The target was a nucleotidyltransferase domain-containing protein from Thermoprotei.

Target sequence: MYSAFKYYSKPKGEVVSKLEKALRHEKNILLAIVFGSFVEFNKYRDIDLAVYTLRKDLGYLAKLSAKLELELGIPVDVVPIDEAPVTLRYKILTKGTVILERAEGIFEALLSQTLDELYILEHS

Starting nanobody, numbered sequentially rather than by an antibody scheme: EVQLVESGGGLVQAGGSLRLFCAASGFNFGNNLAAWLRQAPGKRREWVALILHNGRLLYADSVKDRFTISRDNAKNTVSLQMNSLKPEDTAIYFCAREISDPKFLWGQGTQVTVSS

The two are predicted to dock like this:
């Protein structure tokens, strides 16, 4: 059996702590949620990180991704929550792990809007 | 056939309490997302309370500290305890459960009327 991909199994609590500390200095990030294989499995190939941020330009997000990978030693894929397709937003918000939340109400508003959009799609 | 059936609605005086129940049959929802919504006449349907797969509870600002959502996996039920009821809480209340990500199953609703 041959695998072309590296898996990681560092303790999730240690990874979450490092990620939270790194993100605490990112003033533009108001909400951060880990999701995907990191949340679902004991081993993972990368960290999927959804963010709600004041800066959405690709340069900022790419630099953030590179910085986090350097600090963690694990690839980090950064996704802007409010630009993700509705089904991905639903998965992120309902099944992800919130690691940073700077203001009350942002999570609730994003989730409420996501659920409203799903209702419209189902009944249109 | 999978069904959600709400019960416990009725007429109550302002300041009173009611407890709504949502019973499921034909499917075991487990820790799947559970929600209560409401719709007052002439108004949009609004989310009132949610309990996520991981147990996180969310409430609309208008009901915070007065309403409590809970989930009983053994009985396959969801409930909404409503305290300190106000006339503006008058609405049809609907139970919703995630049946298949991201799809929801909805109940038929139960009327809650709060008189002043």
């Amino acid at each position: 059996m041959y695998s072309a991909f590296k898996y990681y199994s560092k303790p999730k609590g240690e990874v979450v702590s490092k990620l939270e500390k790194a993100l605490r200095h990112e003033k533009n990030i108001l909400l951060a949620i880990v999701f995907g294989s990191f949340v679902e499995f004991n081993k993972y190939r990368d960290i999927d990180l959804a963010v709600y941020t004041l800066r959405k330009d690709l340069g900022y997000l790419a630099k953030l991704s590179a910085k986090l990978e350097l600090e963690l030693g694990i690839p980090v894929d950064v996704v802007p929550i409010d630009e993700a397709p509705v089904t991905l937003r639903y998965k992120i918000l309902t099944k992800g792990t919130v690691i940073l939340e700077r203001a009350e109400g942002i999570f609730e508003a994003l989730l409420s809007q996501t659920l409203d959009e799903l209702y419209i799609l189902e009944h249109s | 056939e999978v069904q959600l059936v709400e019960s416990g609605g009725g007429l109550v005086q302002a300041g009173g309490s009611l407890r709504l129940f949502c019973a499921a049959s034909g499917f075991n929802f487990g820790n799947n997302l559970a929600a209560w919504l409401r719709q007052a006449p002439g108004k949009r349907r609004e989310w009132v309370a949610l309990i996520l797969h991981n147990g996180r509870l969310l409430y609309a600002d208008s009901v915070k500290d007065r309403f409590t959502i809970s989930r009983d996996n053994a009985k396959n039920t969801v409930s909404l305890q409503m305290n300190s009821l106000k006339p503006e809480d008058t609405a049809i209340y609907f139970c919703a459960r995630e049946i298949s990500d991201p799809k929801f199953l909805w109940g038929q609703g139960t009327q809650v009327t709060v008189s002043s």

Nothing here was measured: every structure and every effect of an edit is a computational prediction.

## Variant 1: L33Y

The starting nanobody served as the parent sequence. L33Y placed a phenol ring in CDR1, where Leu33 had rested against the target's Thr94. The edit was predicted to be severely damaging. No reliable binding pose emerged, perhaps because the rigid ring needed more room than the branched leucine.

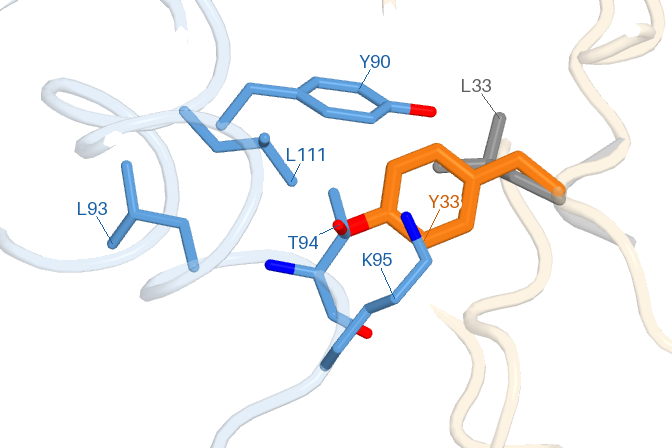
L33Y overlaid on the parent's pose near target Tyr90, Thr94 and Lys95, with the old side chain gray, the new one orange and target residues blue. The close-ups each come from a single predicted structure, whose polar contacts are dashed; the text counts only contacts that most of the models share.

## Variant 2: L52R

In CDR2, Leu52 lay against the target's Phe107, and L52R exchanged it for a long, positively charged side chain. The modelled interface deteriorated sharply, and the nanobody could not be placed with confidence. A charge is costly to bury, so arginine was probably a poor partner for this nonpolar ring.

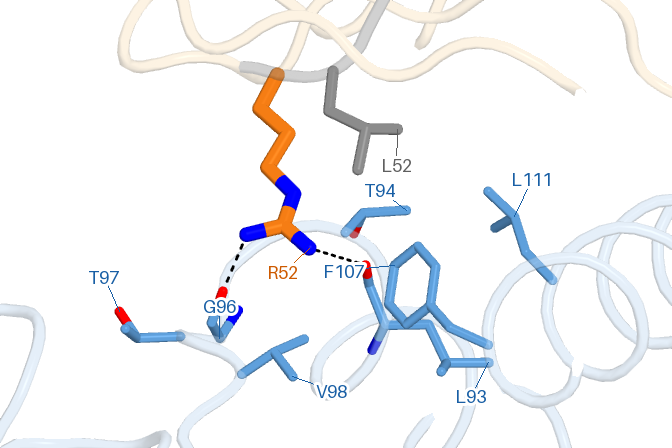
L52R with target Leu93, Thr94, Phe107 and Leu111.

## Variant 3: L33R

L33R replaced the leucine touching target Thr94 with arginine. This variant was far inferior by the score and had no dependable pose. Length may have been a problem, as may the added positive charge close to the target's Lys95.

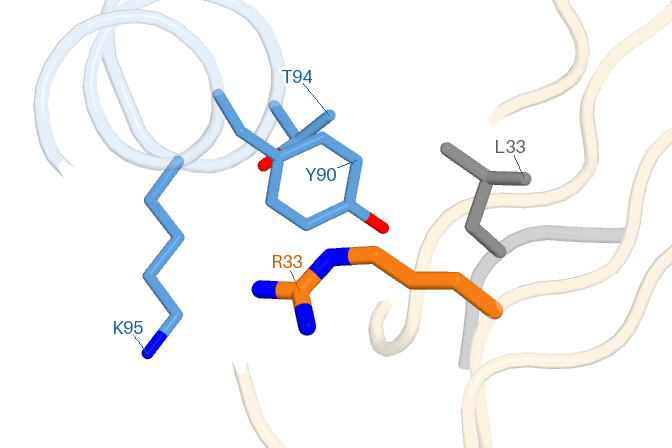
L33R with target Tyr90, Thr94 and Lys95.

## Variant 4: D101E/F104E

Two CDR3 residues became glutamate. Asp101 had touched target Tyr90 and formed a salt bridge with Lys95, while Phe104 had packed against target Tyr90 and Leu115. Predicted binding was weaker.

The pose shifted, and neither glutamate kept a steady contact. The binder's Leu58 traded target Phe107 for Ser112, its Pro102 left Tyr90, and its Arg45 lost a hydrogen bond to Tyr119. Replacing an aromatic ring with a charge was a plausible cause, though this variant alone could not separate the edits.

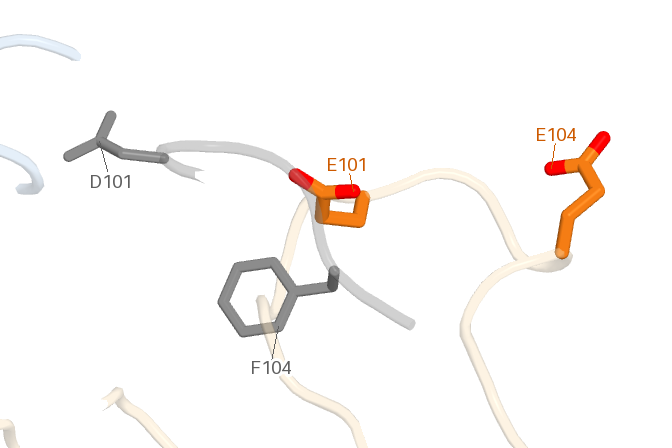
D101E/F104E, with the parent binder overlaid on the variant's pose and no target residue in view.

## Variant 5: E98W

E98W put tryptophan in place of CDR3's Glu98, which had packed against and hydrogen-bonded to target Tyr90 while pairing with Lys95. The edit was predicted to be highly damaging, and no credible complex was found. A bulky, neutral indole cannot form a salt bridge, which suggested that this site needed polar chemistry more than extra surface.

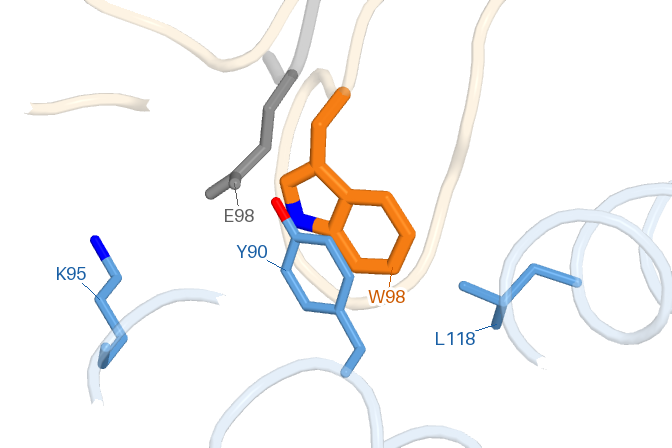
E98W with target Tyr90, Lys95 and Leu118.

## Variant 6: L33F

L33F brought a purely hydrophobic ring to the binder position that touched target Thr94. Predicted binding was much weaker, with no settled pose. Since phenylalanine fared as tyrosine had, the trouble seemed to be the ring's size or shape rather than the hydroxyl.

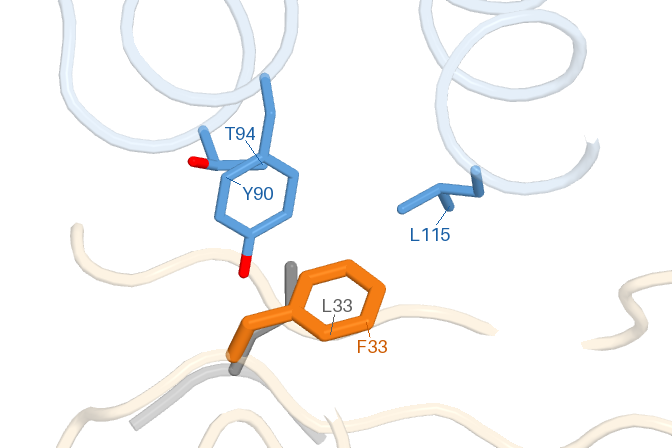
L33F with target Tyr90, Thr94 and Leu115.

## Variant 7: L52Y/L58I

Both edits fell in CDR2, where Leu52 touched target Phe107 and Leu58 touched Phe107 and Glu108. By the score, the variant was greatly inferior to the parent sequence. Its pose was too uncertain to read contacts from. Tyrosine added bulk and isoleucine moved a branch nearer the backbone, and either could have spoiled the fit around the target's Phe107.

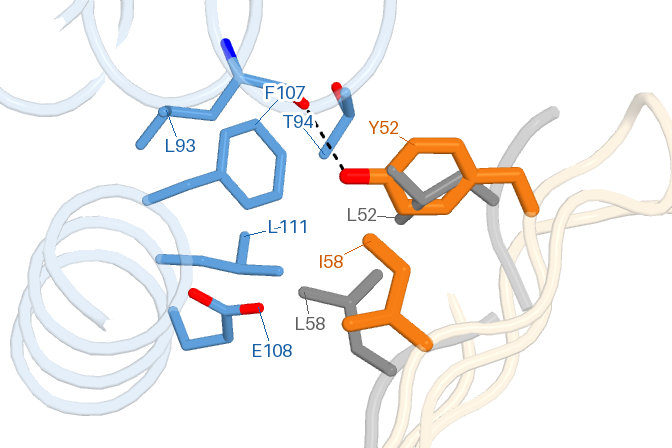
L52Y/L58I with target Thr94, Phe107, Glu108 and Leu111.

## Variant 8: D101E

D101E lengthened by one methylene the CDR3 acid that touched target Tyr90 and paired with Lys95. It was predicted to be tolerated, with no real gain, so the parent sequence was kept.

Glu101 of the binder preserved both interactions and also reached target Lys91. Either acid apparently suited the site, which pointed to F104E as the likely source of harm in variant 4.

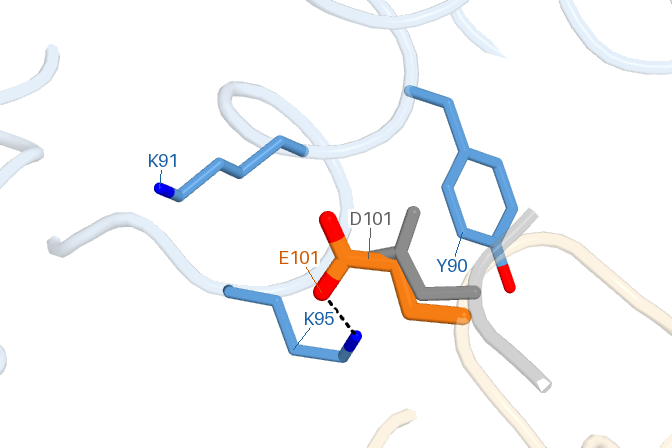
D101E with target Tyr90, Lys91 and Lys95.

## Variant 9: L33K

L33K substituted a flexible, positively charged lysine for the leucine beside target Thr94. The modelled interface deteriorated badly, leaving no trustworthy pose. With two rings and two basic residues all disfavored, the position appeared to need a side chain that was both compact and nonpolar.

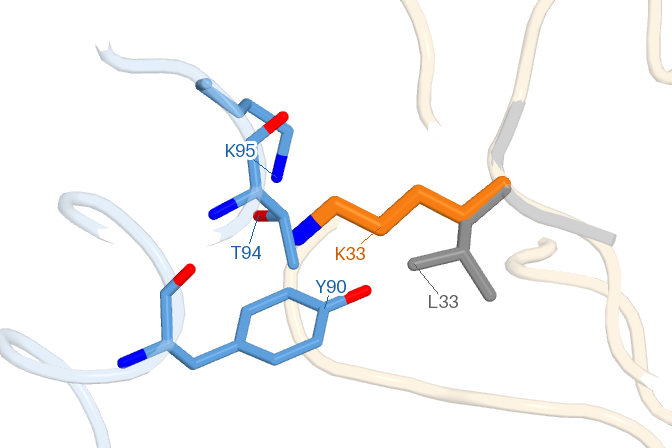
L33K overlaid on the parent's pose near target Tyr90, Thr94 and Lys95.

## Variant 10: F104W

F104W enlarged the CDR3 ring that lay against target Tyr90 and Leu115. The edit was predicted to be advantageous, and this variant became the parent sequence.

Trp104 hydrogen-bonded to target Tyr90, although the Leu115 contact was gone. In CDR2, Leu50 now met target Leu111, and His53 formed a hydrogen bond to the backbone of target Thr94. The gain may have come from the indole's ability to donate a hydrogen bond, from a small resettling of the nanobody, or from both.

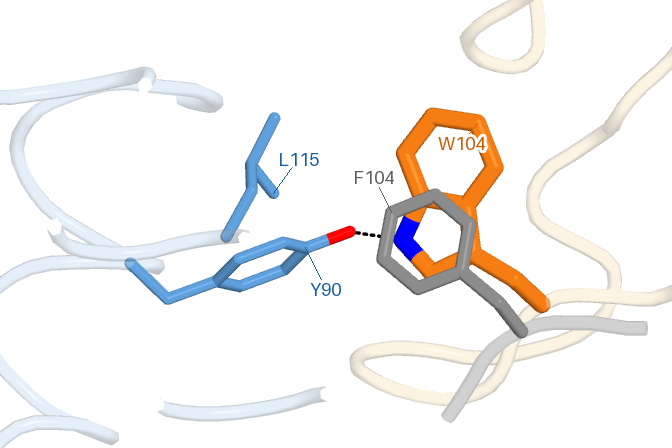
F104W with target Tyr90 and Leu115.

## Variant 11: H53P/L58F

These CDR2 edits replaced His53, which touched target Lys95 and bonded to the Thr94 backbone, and Leu58, which by now touched target Phe107, Glu108 and Leu111. Predicted binding was stronger, and both edits joined F104W in the parent sequence.

Pro53 stayed against target Lys95 without the hydrogen bond. Phe58 lay along a target helix, over Glu108, Leu111 and Ser112, while the binder's Leu50 lost touch with Leu111. Proline may have stiffened the loop, and phenylalanine may have covered the helix better, but this variant could not apportion the credit.

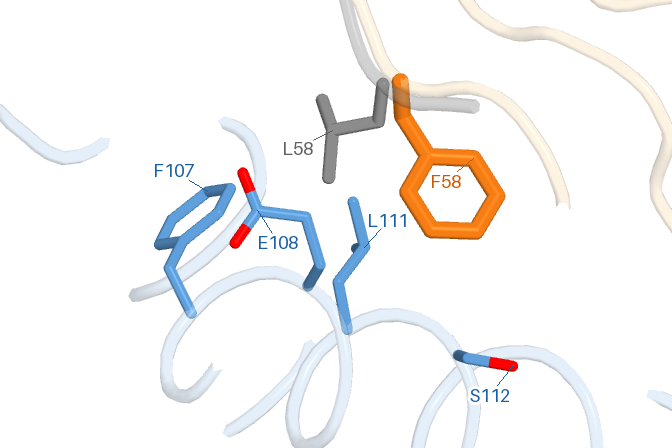
The L58F edit with target Phe107, Glu108, Leu111 and Ser112.

## Variant 12: R56L

R56L removed the charge from CDR2's Arg56, which formed salt bridges with target Glu101 and Glu108 and leaned on Phe107. The variant proved far inferior by the score, and no convincing pose remained. Leucine could offer a nonpolar surface to the ring but nothing to the acids, so the charge pairing was probably important.

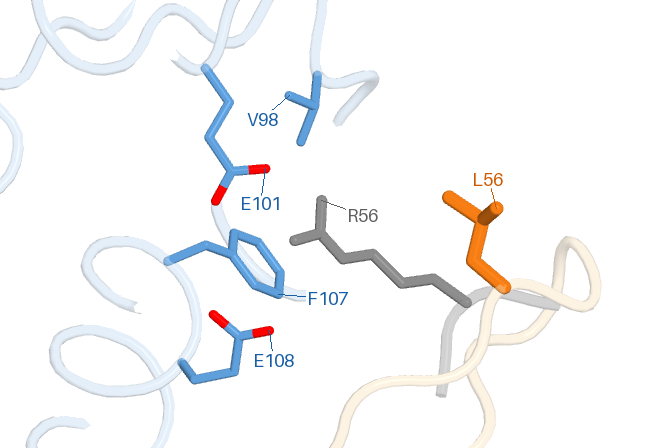
R56L with target Val98, Glu101, Phe107 and Glu108.

## Variant 13: L52F/D101N

L52F enlarged the CDR2 leucine that touched target Thr94 and Phe107, while D101N neutralized the CDR3 aspartate that touched target Tyr90 and paired with Lys95. Together they were predicted to be strongly damaging.

Phe52 kept the leucine's contacts and added target Leu111. Asn101 still touched target Tyr90 and Lys95 but made no salt bridge, and the binder's Pro53 came away from Lys95. The lost charge, crowding by the ring, or both could have been responsible.

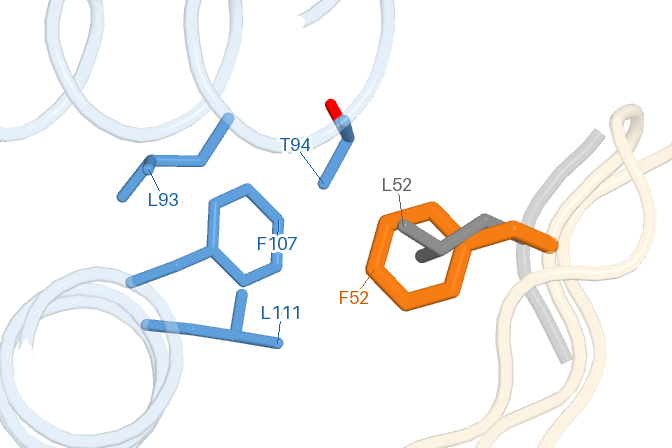
The L52F edit with target Leu93, Thr94, Phe107 and Leu111.

## Variant 14: L33D/F58L

L33D set an acid where the binder's Leu33 met target Thr94. F58L restored leucine where Phe58 covered target Glu108, Leu111 and Ser112. Predicted binding was far weaker, and the nanobody's placement became uncertain. Leu58 had supported a pose in earlier designs, whereas every replacement of Leu33 had abolished it, making aspartate the likelier cause.

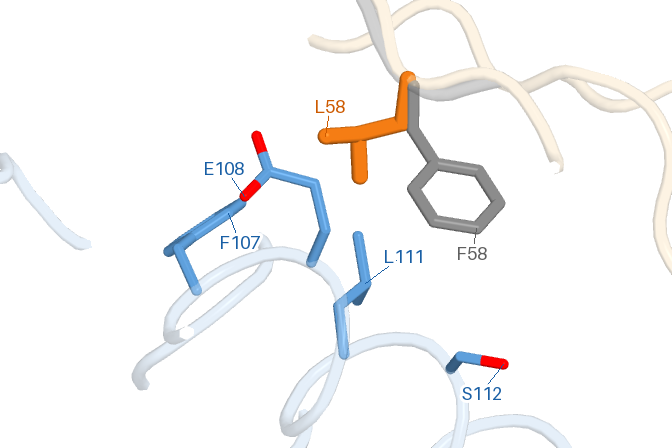
The F58L edit overlaid on the parent's pose near target Phe107, Glu108, Leu111 and Ser112.

## Variant 15: W104F

W104F returned CDR3 to its original sequence, removing the tryptophan that hydrogen-bonded to and packed against target Tyr90. The modelled interface improved, and the variant became the parent sequence, with only H53P/L58F carried forward.

Phe104 still lay against target Tyr90. The binder's Leu33 now reached that tyrosine too, and its Pro102 met target Leu118. The contacts did not clearly explain why the preference had reversed since variant 10, but the better ring at position 104 apparently depended on the CDR2 residues accompanying it.

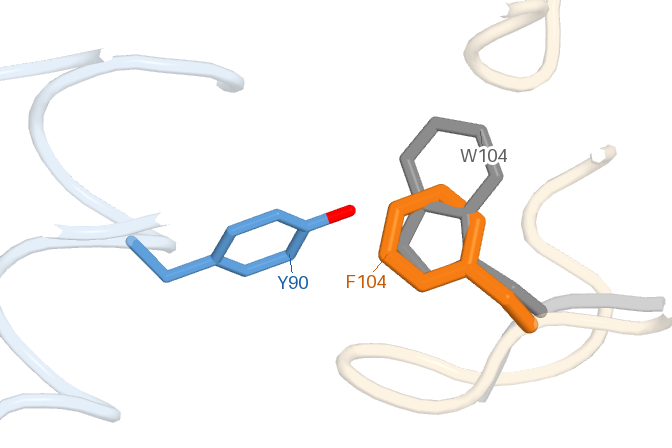
W104F with target Tyr90.

## Variant 16: P53H

P53H restored histidine in CDR2, where Pro53 rested on target Lys95. The variant was inferior by the score, so proline stayed.

His53 kept the Lys95 contact and regained its hydrogen bond to the target's Thr94 backbone, but the binder's Leu33 lost contact with Tyr90. This single edit showed that proline was favored in its own right in this background. Its constraint on loop shape may have been worth more than the hydrogen bond.

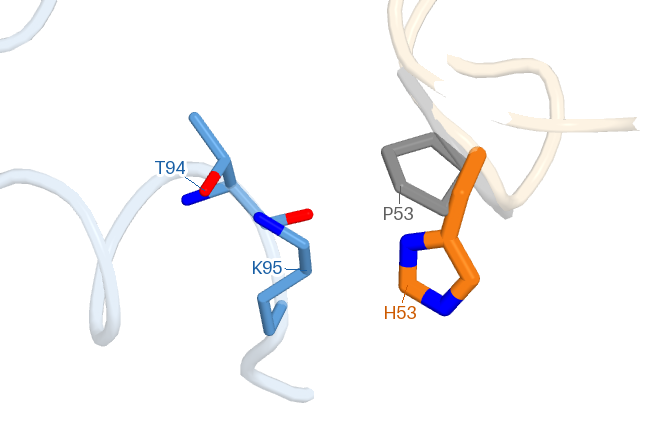
P53H with target Thr94 and Lys95.

## The final design

Variant 15 was the best overall. It differed from the starting nanobody only by H53P/L58F, yet it was far superior by the score, and its interface was modelled with confidence.

Final sequence: EVQLVESGGGLVQAGGSLRLFCAASGFNFGNNLAAWLRQAPGKRREWVALILPNGRLFYADSVKDRFTISRDNAKNTVSLQMNSLKPEDTAIYFCAREISDPKFLWGQGTQVTVSS

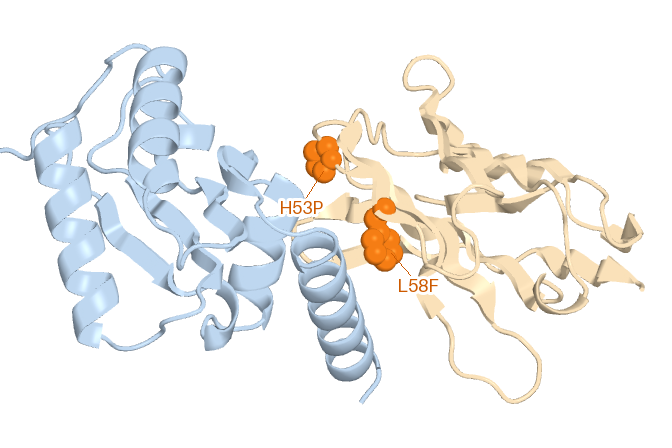
The whole final complex, with the target pale blue, the binder pale orange and the side chains that differ from the start as orange spheres.

## What the predictions favored

Around the target's Tyr90, Thr94 and Lys95, the predictions favored close packing combined with negative charge. That meant a compact leucine at binder position 33, glutamate at 98, either acid at 101 and an aromatic ring at 104, with phenylalanine preferred once CDR2 had changed. Proline at 53 was favored against target Lys95.

Around the target's Phe107 and Leu111, they favored leucine at binder position 52 and an arginine at 56 able to reach target Glu101 and Glu108. Phenylalanine at 58 belonged to the best design, although its own contribution was never isolated.

Farther along that helix, the binder's Trp47 and Leu50 met target Leu115, its Pro102 met Leu118, and its Arg45 and Trp106 met Tyr119. These binder positions were never edited, so their preferences remained untested.

The predictions argued against rings or charges at binder position 33, arginine at 52, hydrophobic replacements for the salt-bridging Glu98 and Arg56, and probably an acid at 104. Rings at 52 and asparagine at 101 were also suspect, though they appeared only in paired edits.